Reading a minibinder interface on a Pseudomonas SMI1/KNR4 protein

The target is an SMI1/KNR4 family protein from Pseudomonas, or possibly one domain of it. Its binding site combines an exposed beta strand near the C-terminus with a neighboring surface of loops, strands and helices. The starting design, a 93-residue minibinder, lays its fourth and fifth strands against the target's strand and its helix across the adjacent surface.

Target sequence: MSRLEKLLSISGEPLALPDTLDARSRDLAGTRADELESLLLRRNGFYAFESALHVFATGATAPGSESSLQQWNAPELWRFEFPELEEAPVLFFAEDVFGVQFCLRQGQVHTFEPETGKFEYLADDLEGWAAEILADYKFLTGWPLANAWQALHGPLAQGQRLLPITGFAFGGAFAVENLRTGDAIEGMRYRGYIAQQMKGMAAGTVVKLTVS

Starting binder: MEELRVVEVEERVEESEDGEGEREVAVFRFSDGDEIIIEREGNEIYLRIRDYEALRDFVPAFRRALFERAERGEKSFFSELPFEAVEVLFEVP

Here is the predicted structure of the unmutated complex.
Amino acid sequence: MSRLEKLLSISGEPLALPDTLDARSRDLAGTRADELESLLLRRNGFYAFESALHVFATGATAPGSESSLQQWNAPELWRFEFPELEEAPVLFFAEDVFGVQFCLRQGQVHTFEPETGKFEYLADDLEGWAAEILADYKFLTGWPLANAWQALHGPLAQGQRLLPITGFAFGGAFAVENLRTGDAIEGMRYRGYIAQQMKGMAAGTVVKLTVS
Amino acid sequence: MEELRVVEVEERVEESEDGEGEREVAVFRFSDGDEIIIEREGNEIYLRIRDYEALRDFVPAFRRALFERAERGEKSFFSELPFEAVEVLFEVP
């Protein structure tokens, strides 16, 4: 059993009927477009690890109260807060419970940290991505906090993520007390705005973040 | 490919610059010799770091270190600072 098959075997129901990638999504996915499309034809979007991992469904219309893959990658939704995203193709296809993104970039799978706009290599392809998720799911999905928070507050709704009150980049704790539910789109926009304010700061700069 | 890691955390309490209270300081040192300094004074948190590029490079290792501390049941320095504060501030001088 492949690692991707194993991941699917423990994942939730498809969010939408099987569907293909649109032209823009294929362009952004580059050499991995056929691979992602094959995954979504097998299961078009899903949650796993008690809502901690979210894989977006491709399609023209949103599945329920969350974005489709096409909508999530639209320039006007949240990508505009990260101008560097227009420098090269990148397709965001999944996210952890905090809204850290998994993306297809440079023919590989990377993570994207919205608090800073930082990309980190994760795997060479989707099989490798699934292997990393299965080996390190507590960190890569945020499952321990997703589980603990939902035990206290009930199920996390579609389109919602667990957002840190004090950002993790600024030393915010991995603890339920540092989490609030928030809209996934607004969470990306806010963190992008903060990240852009920090961009270009000189050595020794003190950053003052106001959380409202 | 060597991962950047937190190799040392130094925590201390200092008197505030105006003498009216306490300033908590945490220094996170990384495997490449760089560091992040985080300070709390009242309801304000100050992040001191070399530059934005350094912040971007450190965040994955920083997040991993905080996660591992939480998994061991260890209190993070910052879990005590901001959870009960209404506001978190990072200053640009």

All structures here are computer models, so every effect on binding is a prediction rather than a measurement. Each mutant is built from and compared with the template, the best design so far. Residues numbered up to 93 below belong to the binder, and higher numbers belong to the target.

1. Is predicted binding preserved, improved or reduced by I38E+L47H? Preserved. Ile38, on the binder's third strand, only grazes the target's Phe170 and Gly171, as does its replacement. On the fourth strand, Leu47 rests against Phe170 and pairs its backbone with Val207. Histidine loses that pairing but stays against Phe170 and hydrogen-bonds to its backbone. The gains and losses may simply cancel, and the template stays.

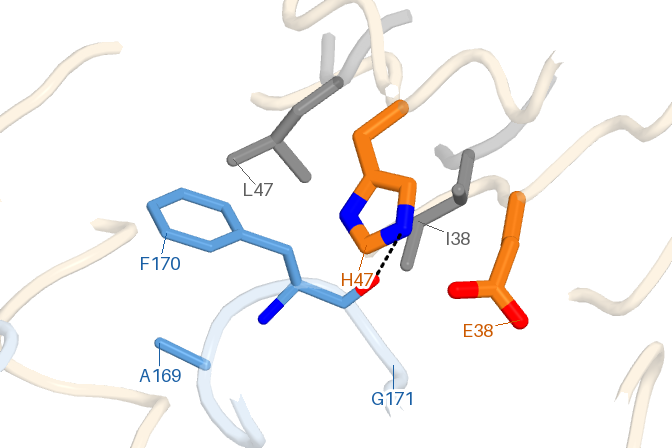
L47H and I38E beside the target's Ala169, Phe170 and Gly171, with old side chains in gray, new ones in orange and target residues in blue. Dashes in these pictures mark polar contacts in a single prediction; the text goes by what most predictions agree on, which may be fewer bonds.

2. Is R56M+E91R good or bad for predicted binding? Very bad. The mutant has no reliable bound model and is dropped. In the template, Arg56 on the helix lies against the target's Thr116 and Lys118, while Glu91 on the fifth strand pairs with the Val206 backbone and forms a salt bridge with Lys208. Methionine would relieve a like-charge encounter with Lys118, but Arg91 would create one with Lys208. The charge reversal is a plausible culprit, though neither swap is tested alone.

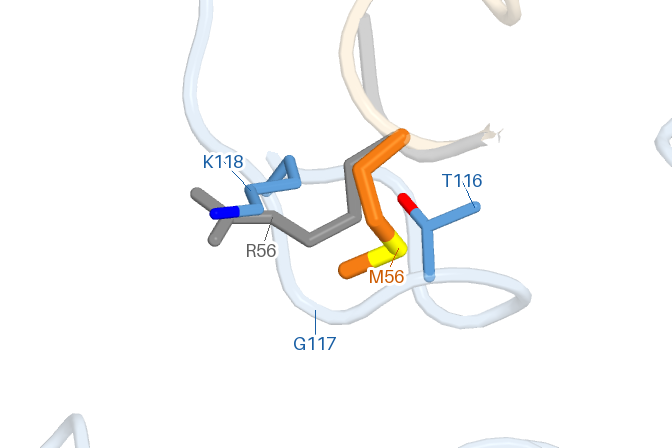
R56M near the target's Thr116, Gly117 and Lys118.

3. Does S79A damage predicted binding? It doesn't; binding holds steady. Neither serine nor alanine keeps a lasting contact with the target from this loop position, so the hydroxyl seems dispensable. Elsewhere, the binder's Asp51 comes to touch Ala203, without evident benefit. The template is unchanged.

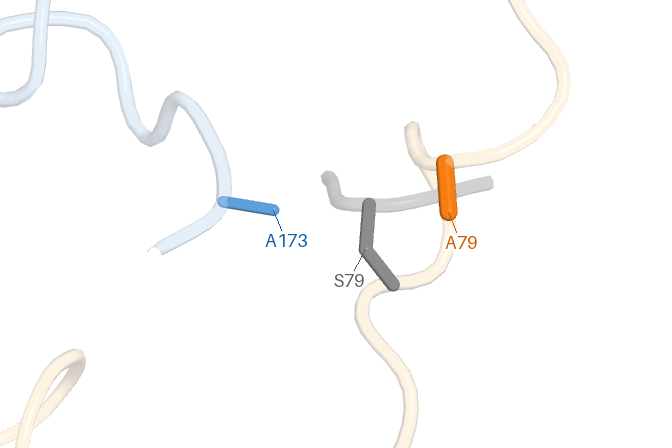
S79A with the target's Ala173.

4. With V88M+F90M, is binding predicted to be preserved, improved or reduced? Sharply reduced. No dependable complex emerges, and the template stands. Both positions are on the fifth strand, where Val88 brushes the target's Leu209 and Thr210 and Phe90 leans on Val207. Methionine is also hydrophobic, but it is flexible and less inclined to form strands, so shape may matter here as well as oiliness.

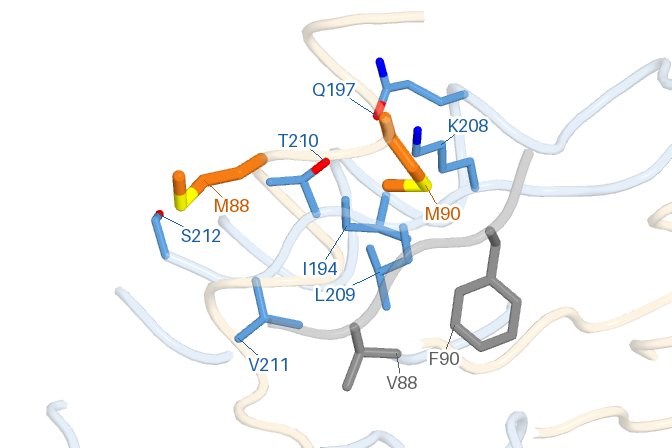
V88M and F90M laid onto the template's pose, with the target's Ile194, Gln197 and Lys208 through Ser212.

5. Good or bad for modeled binding: R48Y? Good. Arg48, on the fourth strand, hardly reaches the target's Val206, whereas tyrosine settles against it. An aromatic ring probably covers this small hydrophobic side chain better than a mobile, charged arginine does. The swap is made alone, so it earns the credit, and this mutant becomes the template.

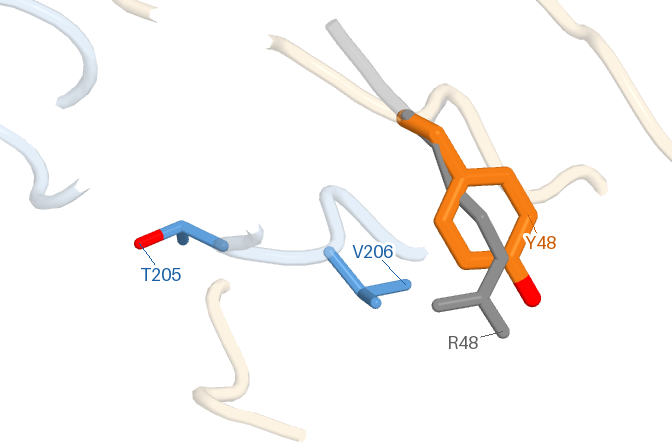
R48Y beside the target's Thr205 and Val206.

6. Is I38A+E91H expected to damage binding? It is; binding suffers. Ala38 gives up isoleucine's light touch on Phe170 and Gly171, and His91 keeps neither glutamate's salt bridge to Lys208 nor its backbone bond to Val206. The binder shifts, and its Asn43 and Ile45 lose their backbone pairing with the target's Val211 and Leu209. Glu91 may help hold the strands in place, although the alanine could share the blame. Neither swap is kept.

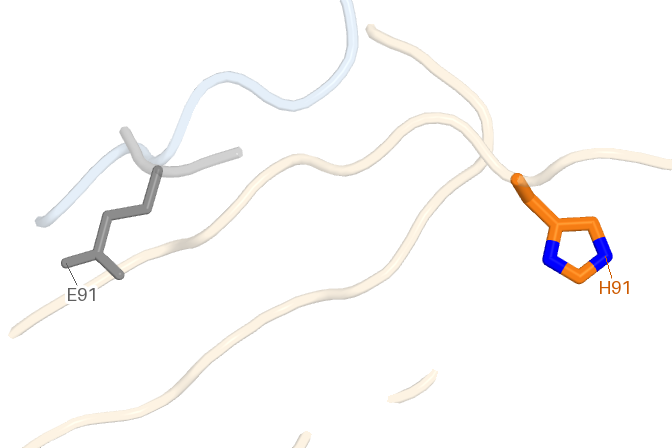
E91H with the old binder laid onto the new pose, where no target residue is close enough to draw.

7. Does Y52F+V86K preserve, improve or reduce predicted binding? It improves it. Tyr52, at the start of the helix, hydrogen-bonds to the target's Thr116 backbone and touches Met198 and Lys199. Phenylalanine loses the bond but nestles among all of these and Met201, which suggests that a plain ring suits this methionine-rich patch. On the fifth strand, position 86 trades valine's contact with Leu209 for a backbone bond to Thr210 and contact with Ser212. Either change could be responsible, and both enter the template.

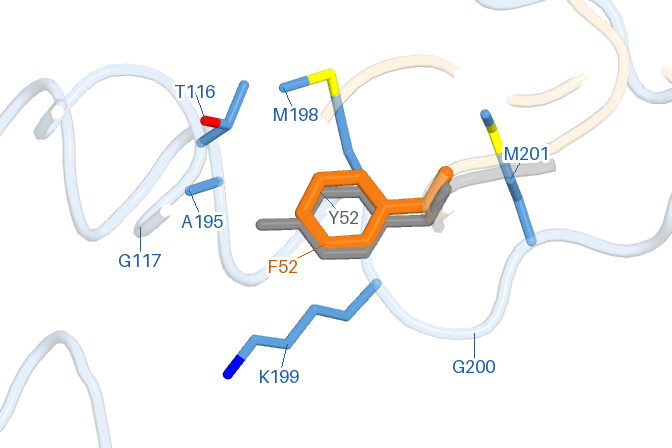
Y52F among the target's Thr116, Gly117, Met198, Lys199 and Met201.

8. Is P60Y+L81P good or bad for computed binding? Good. Pro60 sits within the helix and touches the target's Glu120; tyrosine keeps that contact and extends to Phe139. It also restores the backbone NH that proline lacks, which may steady the helix. In the following loop, Pro81 gives up leucine's contact with Ala173, while neighboring Pro82 gains one with Asn178. The pair is carried forward, with the individual contributions unresolved.

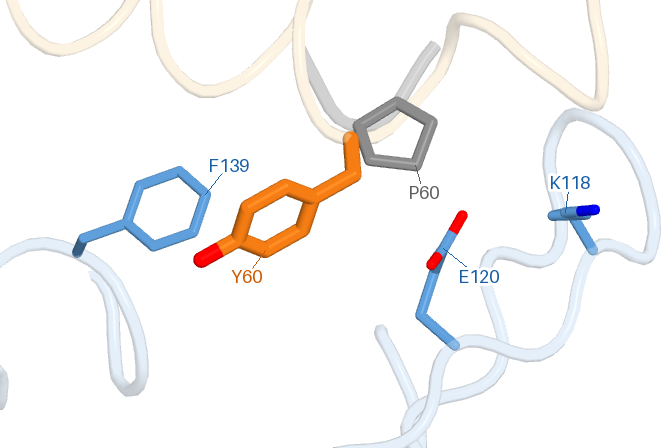
P60Y with the target's Lys118, Glu120 and Phe139.

9. Does V59L+V88N damage modeled binding? It does, severely. On the helix, position 59 stays against the target's Glu113 but exchanges Lys118 for Thr116. Val88, which in this template lies against Ile194 and Leu209, becomes an asparagine that leaves Ile194 and hydrogen-bonds to Tyr190. The binder's Pro82 also loses Ile165 and Asn178. A polar amide may be a poor fit between hydrophobic side chains, but this pair cannot establish that. The template stays.

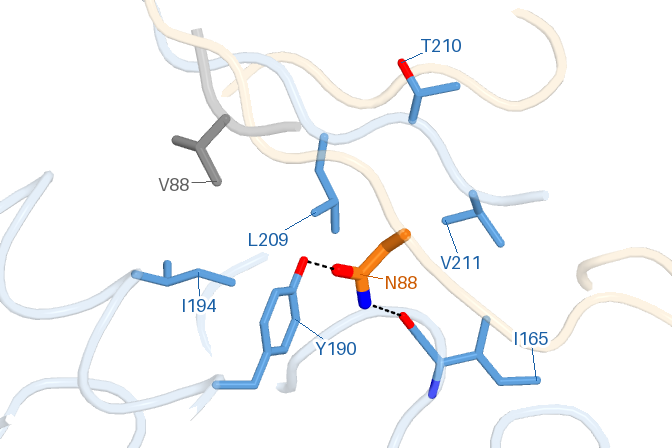
V88N near the target's Ile165, Tyr190, Ile194 and Leu209, with the old binder laid onto the new pose.

10. Is predicted binding preserved, improved or reduced by V88N alone? Greatly reduced. Asparagine abandons valine's contacts with the target's Ile194 and Leu209, touching Tyr190 and bonding to the Ile165 backbone instead. Farther off, the binder's Leu47 loses its close fit with Val207, and Phe52 loses Met201. This swap is therefore enough to cause a large drop, probably because a new hydrogen bond cannot repay the lost hydrophobic fit. Val88 remains.

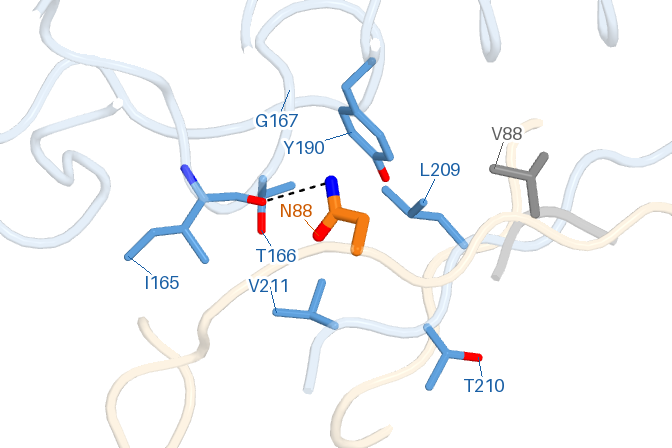
V88N near the target's Ile165, Thr166, Tyr190 and Leu209, with the old binder laid onto the new pose.

11. Good or bad for predicted binding: E44D+R63L? Very bad. The modeling finds no convincing way to seat this mutant, and it is discarded. In the template, Glu44 on the fourth strand forms a salt bridge with the target's Lys208. Arg63 on the helix forms one with Glu113 while lying along Phe139 and Phe168. Aspartate keeps its charge but shortens the reach, and leucine has neither arginine's charge nor its length. Either loss could matter.

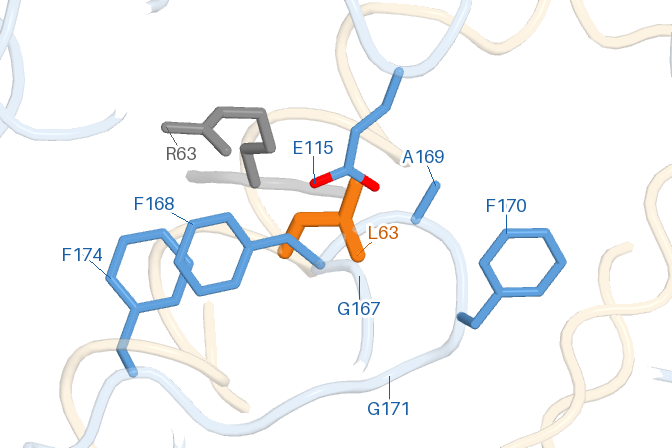
R63L laid onto the template's pose, near the target's Glu115, Phe168, Ala169 and Phe174.

12. Is E87S+E91V predicted to damage binding? It is, and badly. Both glutamates attach the fifth strand to the target: Glu87 pairs with the Thr210 backbone and touches Ser212, while Glu91 pairs with Val206 and bridges to Lys208. Serine only skims Leu209, and valine only skims Thr205 and Val206. The strand appears to loosen at both positions, and the template keeps its glutamates.

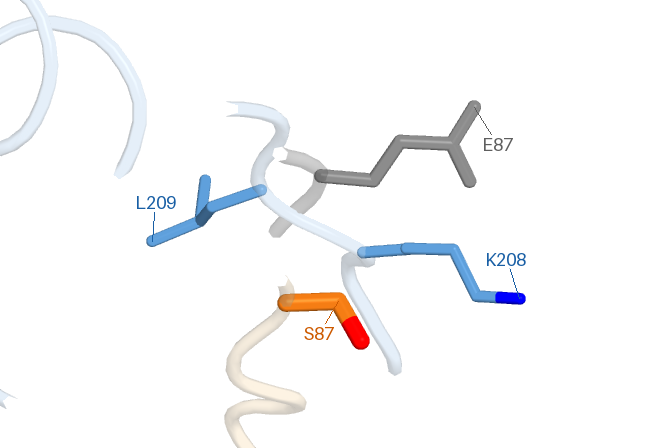
E87S near the target's Lys208 and Leu209, with the old binder laid onto the new pose.

13. Does L89Y+P93L preserve, improve or reduce modeled binding? It improves it. Tyr89 keeps leucine's backbone pairing with the target's Lys208, but its side chain now lies along Thr210 and Ser212 and hydrogen-bonds to the Ser212 backbone. At the binder's C-terminus, Leu93 retains proline's contacts with Gly204 and Val206, adds Thr205, and forms a backbone bond with Gly204. Together they seem to extend the grip along the target's strand, and both join the template.

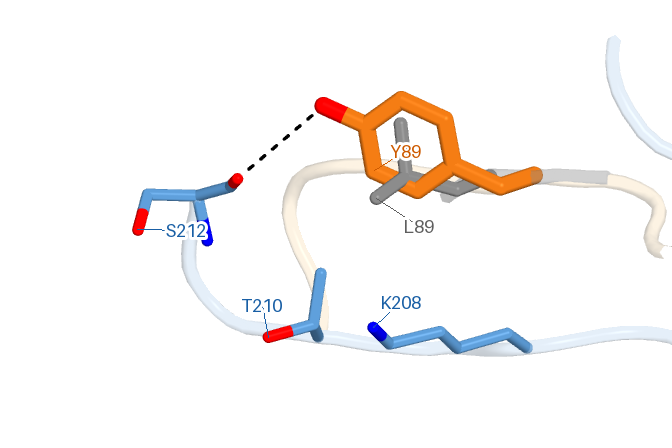
L89Y beside the target's Lys208, Thr210 and Ser212.

14. Is F62E good or bad for expected binding? Very bad. No trustworthy bound structure results. In the template, Phe62 projects from the helix onto the target's Ala169 and Gly171, a loop surface with no positive side chain to welcome a carboxylate. Glutamate likely removes hydrophobic cover and brings an unpaired charge in its place. Phe62 stays.

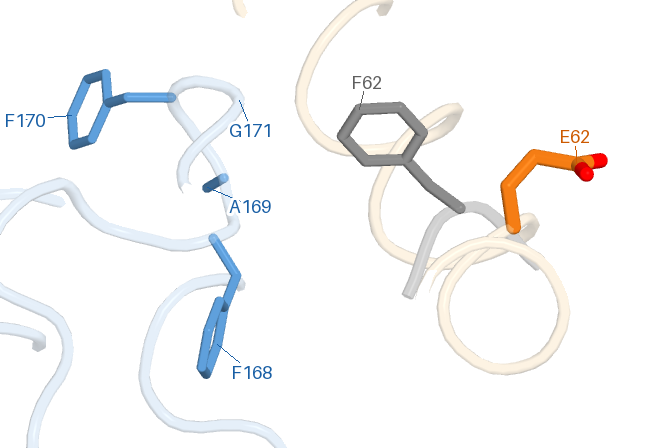
F62E beside the target's Phe168, Ala169, Phe170 and Gly171.

15. On the updated template, does V59L+V88N damage predicted binding? It does, heavily. Leu59 keeps the target's Glu113 and Thr116 but loses Lys118. Asn88 leaves valine's place against Ile194 and Gln197, touching Leu209 and hydrogen-bonding to Tyr190 and the Ile165 backbone. As in mutant 9, the binder's Pro82 lets go of its partners. The swaps at 89 and 93 do not rescue this pair, which is set aside again.

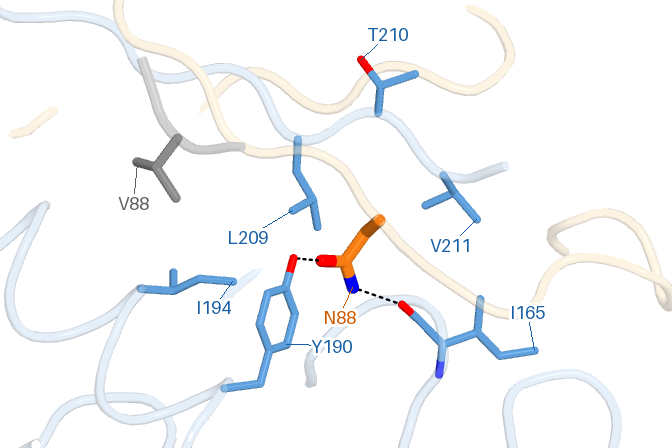
V88N with the target's Ile165, Tyr190, Ile194 and Leu209, the old binder being laid onto the new pose.

16. Is predicted binding preserved, improved or reduced following V88N+F90V? Strongly reduced. Asn88 again turns to the target's Tyr190. Phe90 had spread across Met198, Gly200, Met201 and Val207, whereas the smaller valine touches Ile194 and Gln197, the former neighbors of Val88. This suggests that the strand has slipped. Since V88N is costly by itself, the effect of F90V remains uncertain, and the template stands.

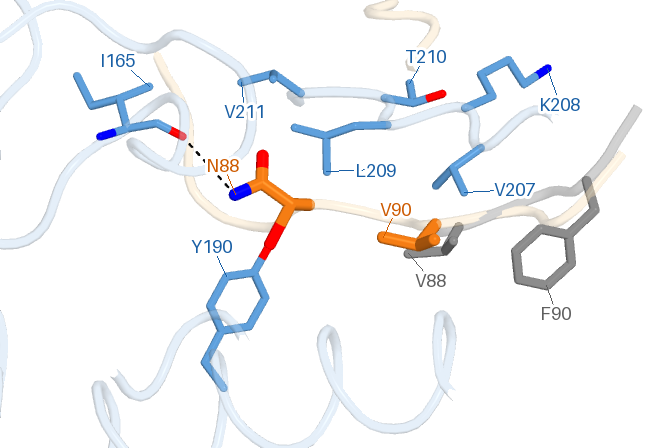
V88N and F90V near the target's Ile165, Tyr190 and Val207 through Val211, with the old binder laid onto the new pose.

The best design overall is mutant 13, which carries R48Y+Y52F+P60Y+L81P+V86K+L89Y+P93L. It is predicted to bind far better than the start, with a confidently modeled interface.

Final binder: MEELRVVEVEERVEESEDGEGEREVAVFRFSDGDEIIIEREGNEIYLYIRDFEALRDFVYAFRRALFERAERGEKSFFSEPPFEAKEVYFEVL

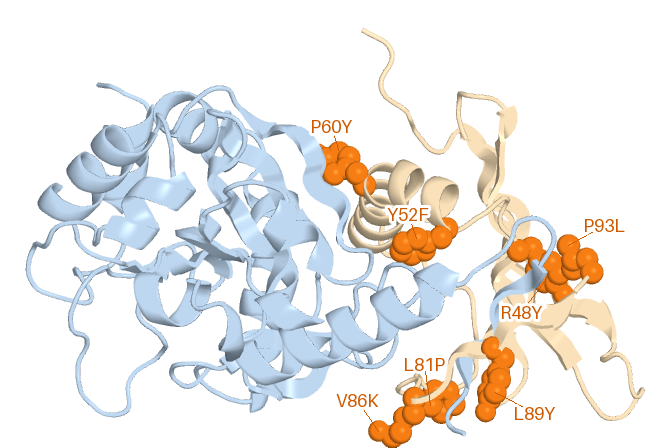
The final complex, with the target in pale blue, the binder in pale orange and side chains that differ from the start as orange spheres.

What does this target want? The predictions favor backbone pairing between the binder's fourth and fifth strands and the target's stretch from Gly204 to Thr210, reinforced by well-fitted side chains. Tyr48 against Val206 is the clearest individual gain, and valine at 88, against Ile194, is much preferred to asparagine. Phe90 covers Met198, Met201 and Val207, while Glu44 and Glu91 answer the charge of Lys208. Tyr89 and Leu93 are favored as a pair.

Along the helix, the models favor rings: Phe62 over Ala169 and Gly171, Phe52 by the target's methionines, and Tyr60 by Phe139, though the last two arrive with partner swaps. Arg63 lies by Glu113, and Asp57, Arg64 and Glu71 form salt bridges with Lys118, Asp136 and Lys138.

The predictions argue most directly against asparagine at 88, despite its new hydrogen bonds, and against glutamate at 62. Every mutant that replaces Glu44, Arg63, Phe90 or Glu91 also fares worse, always alongside another swap, so keeping those residues is the cautious choice.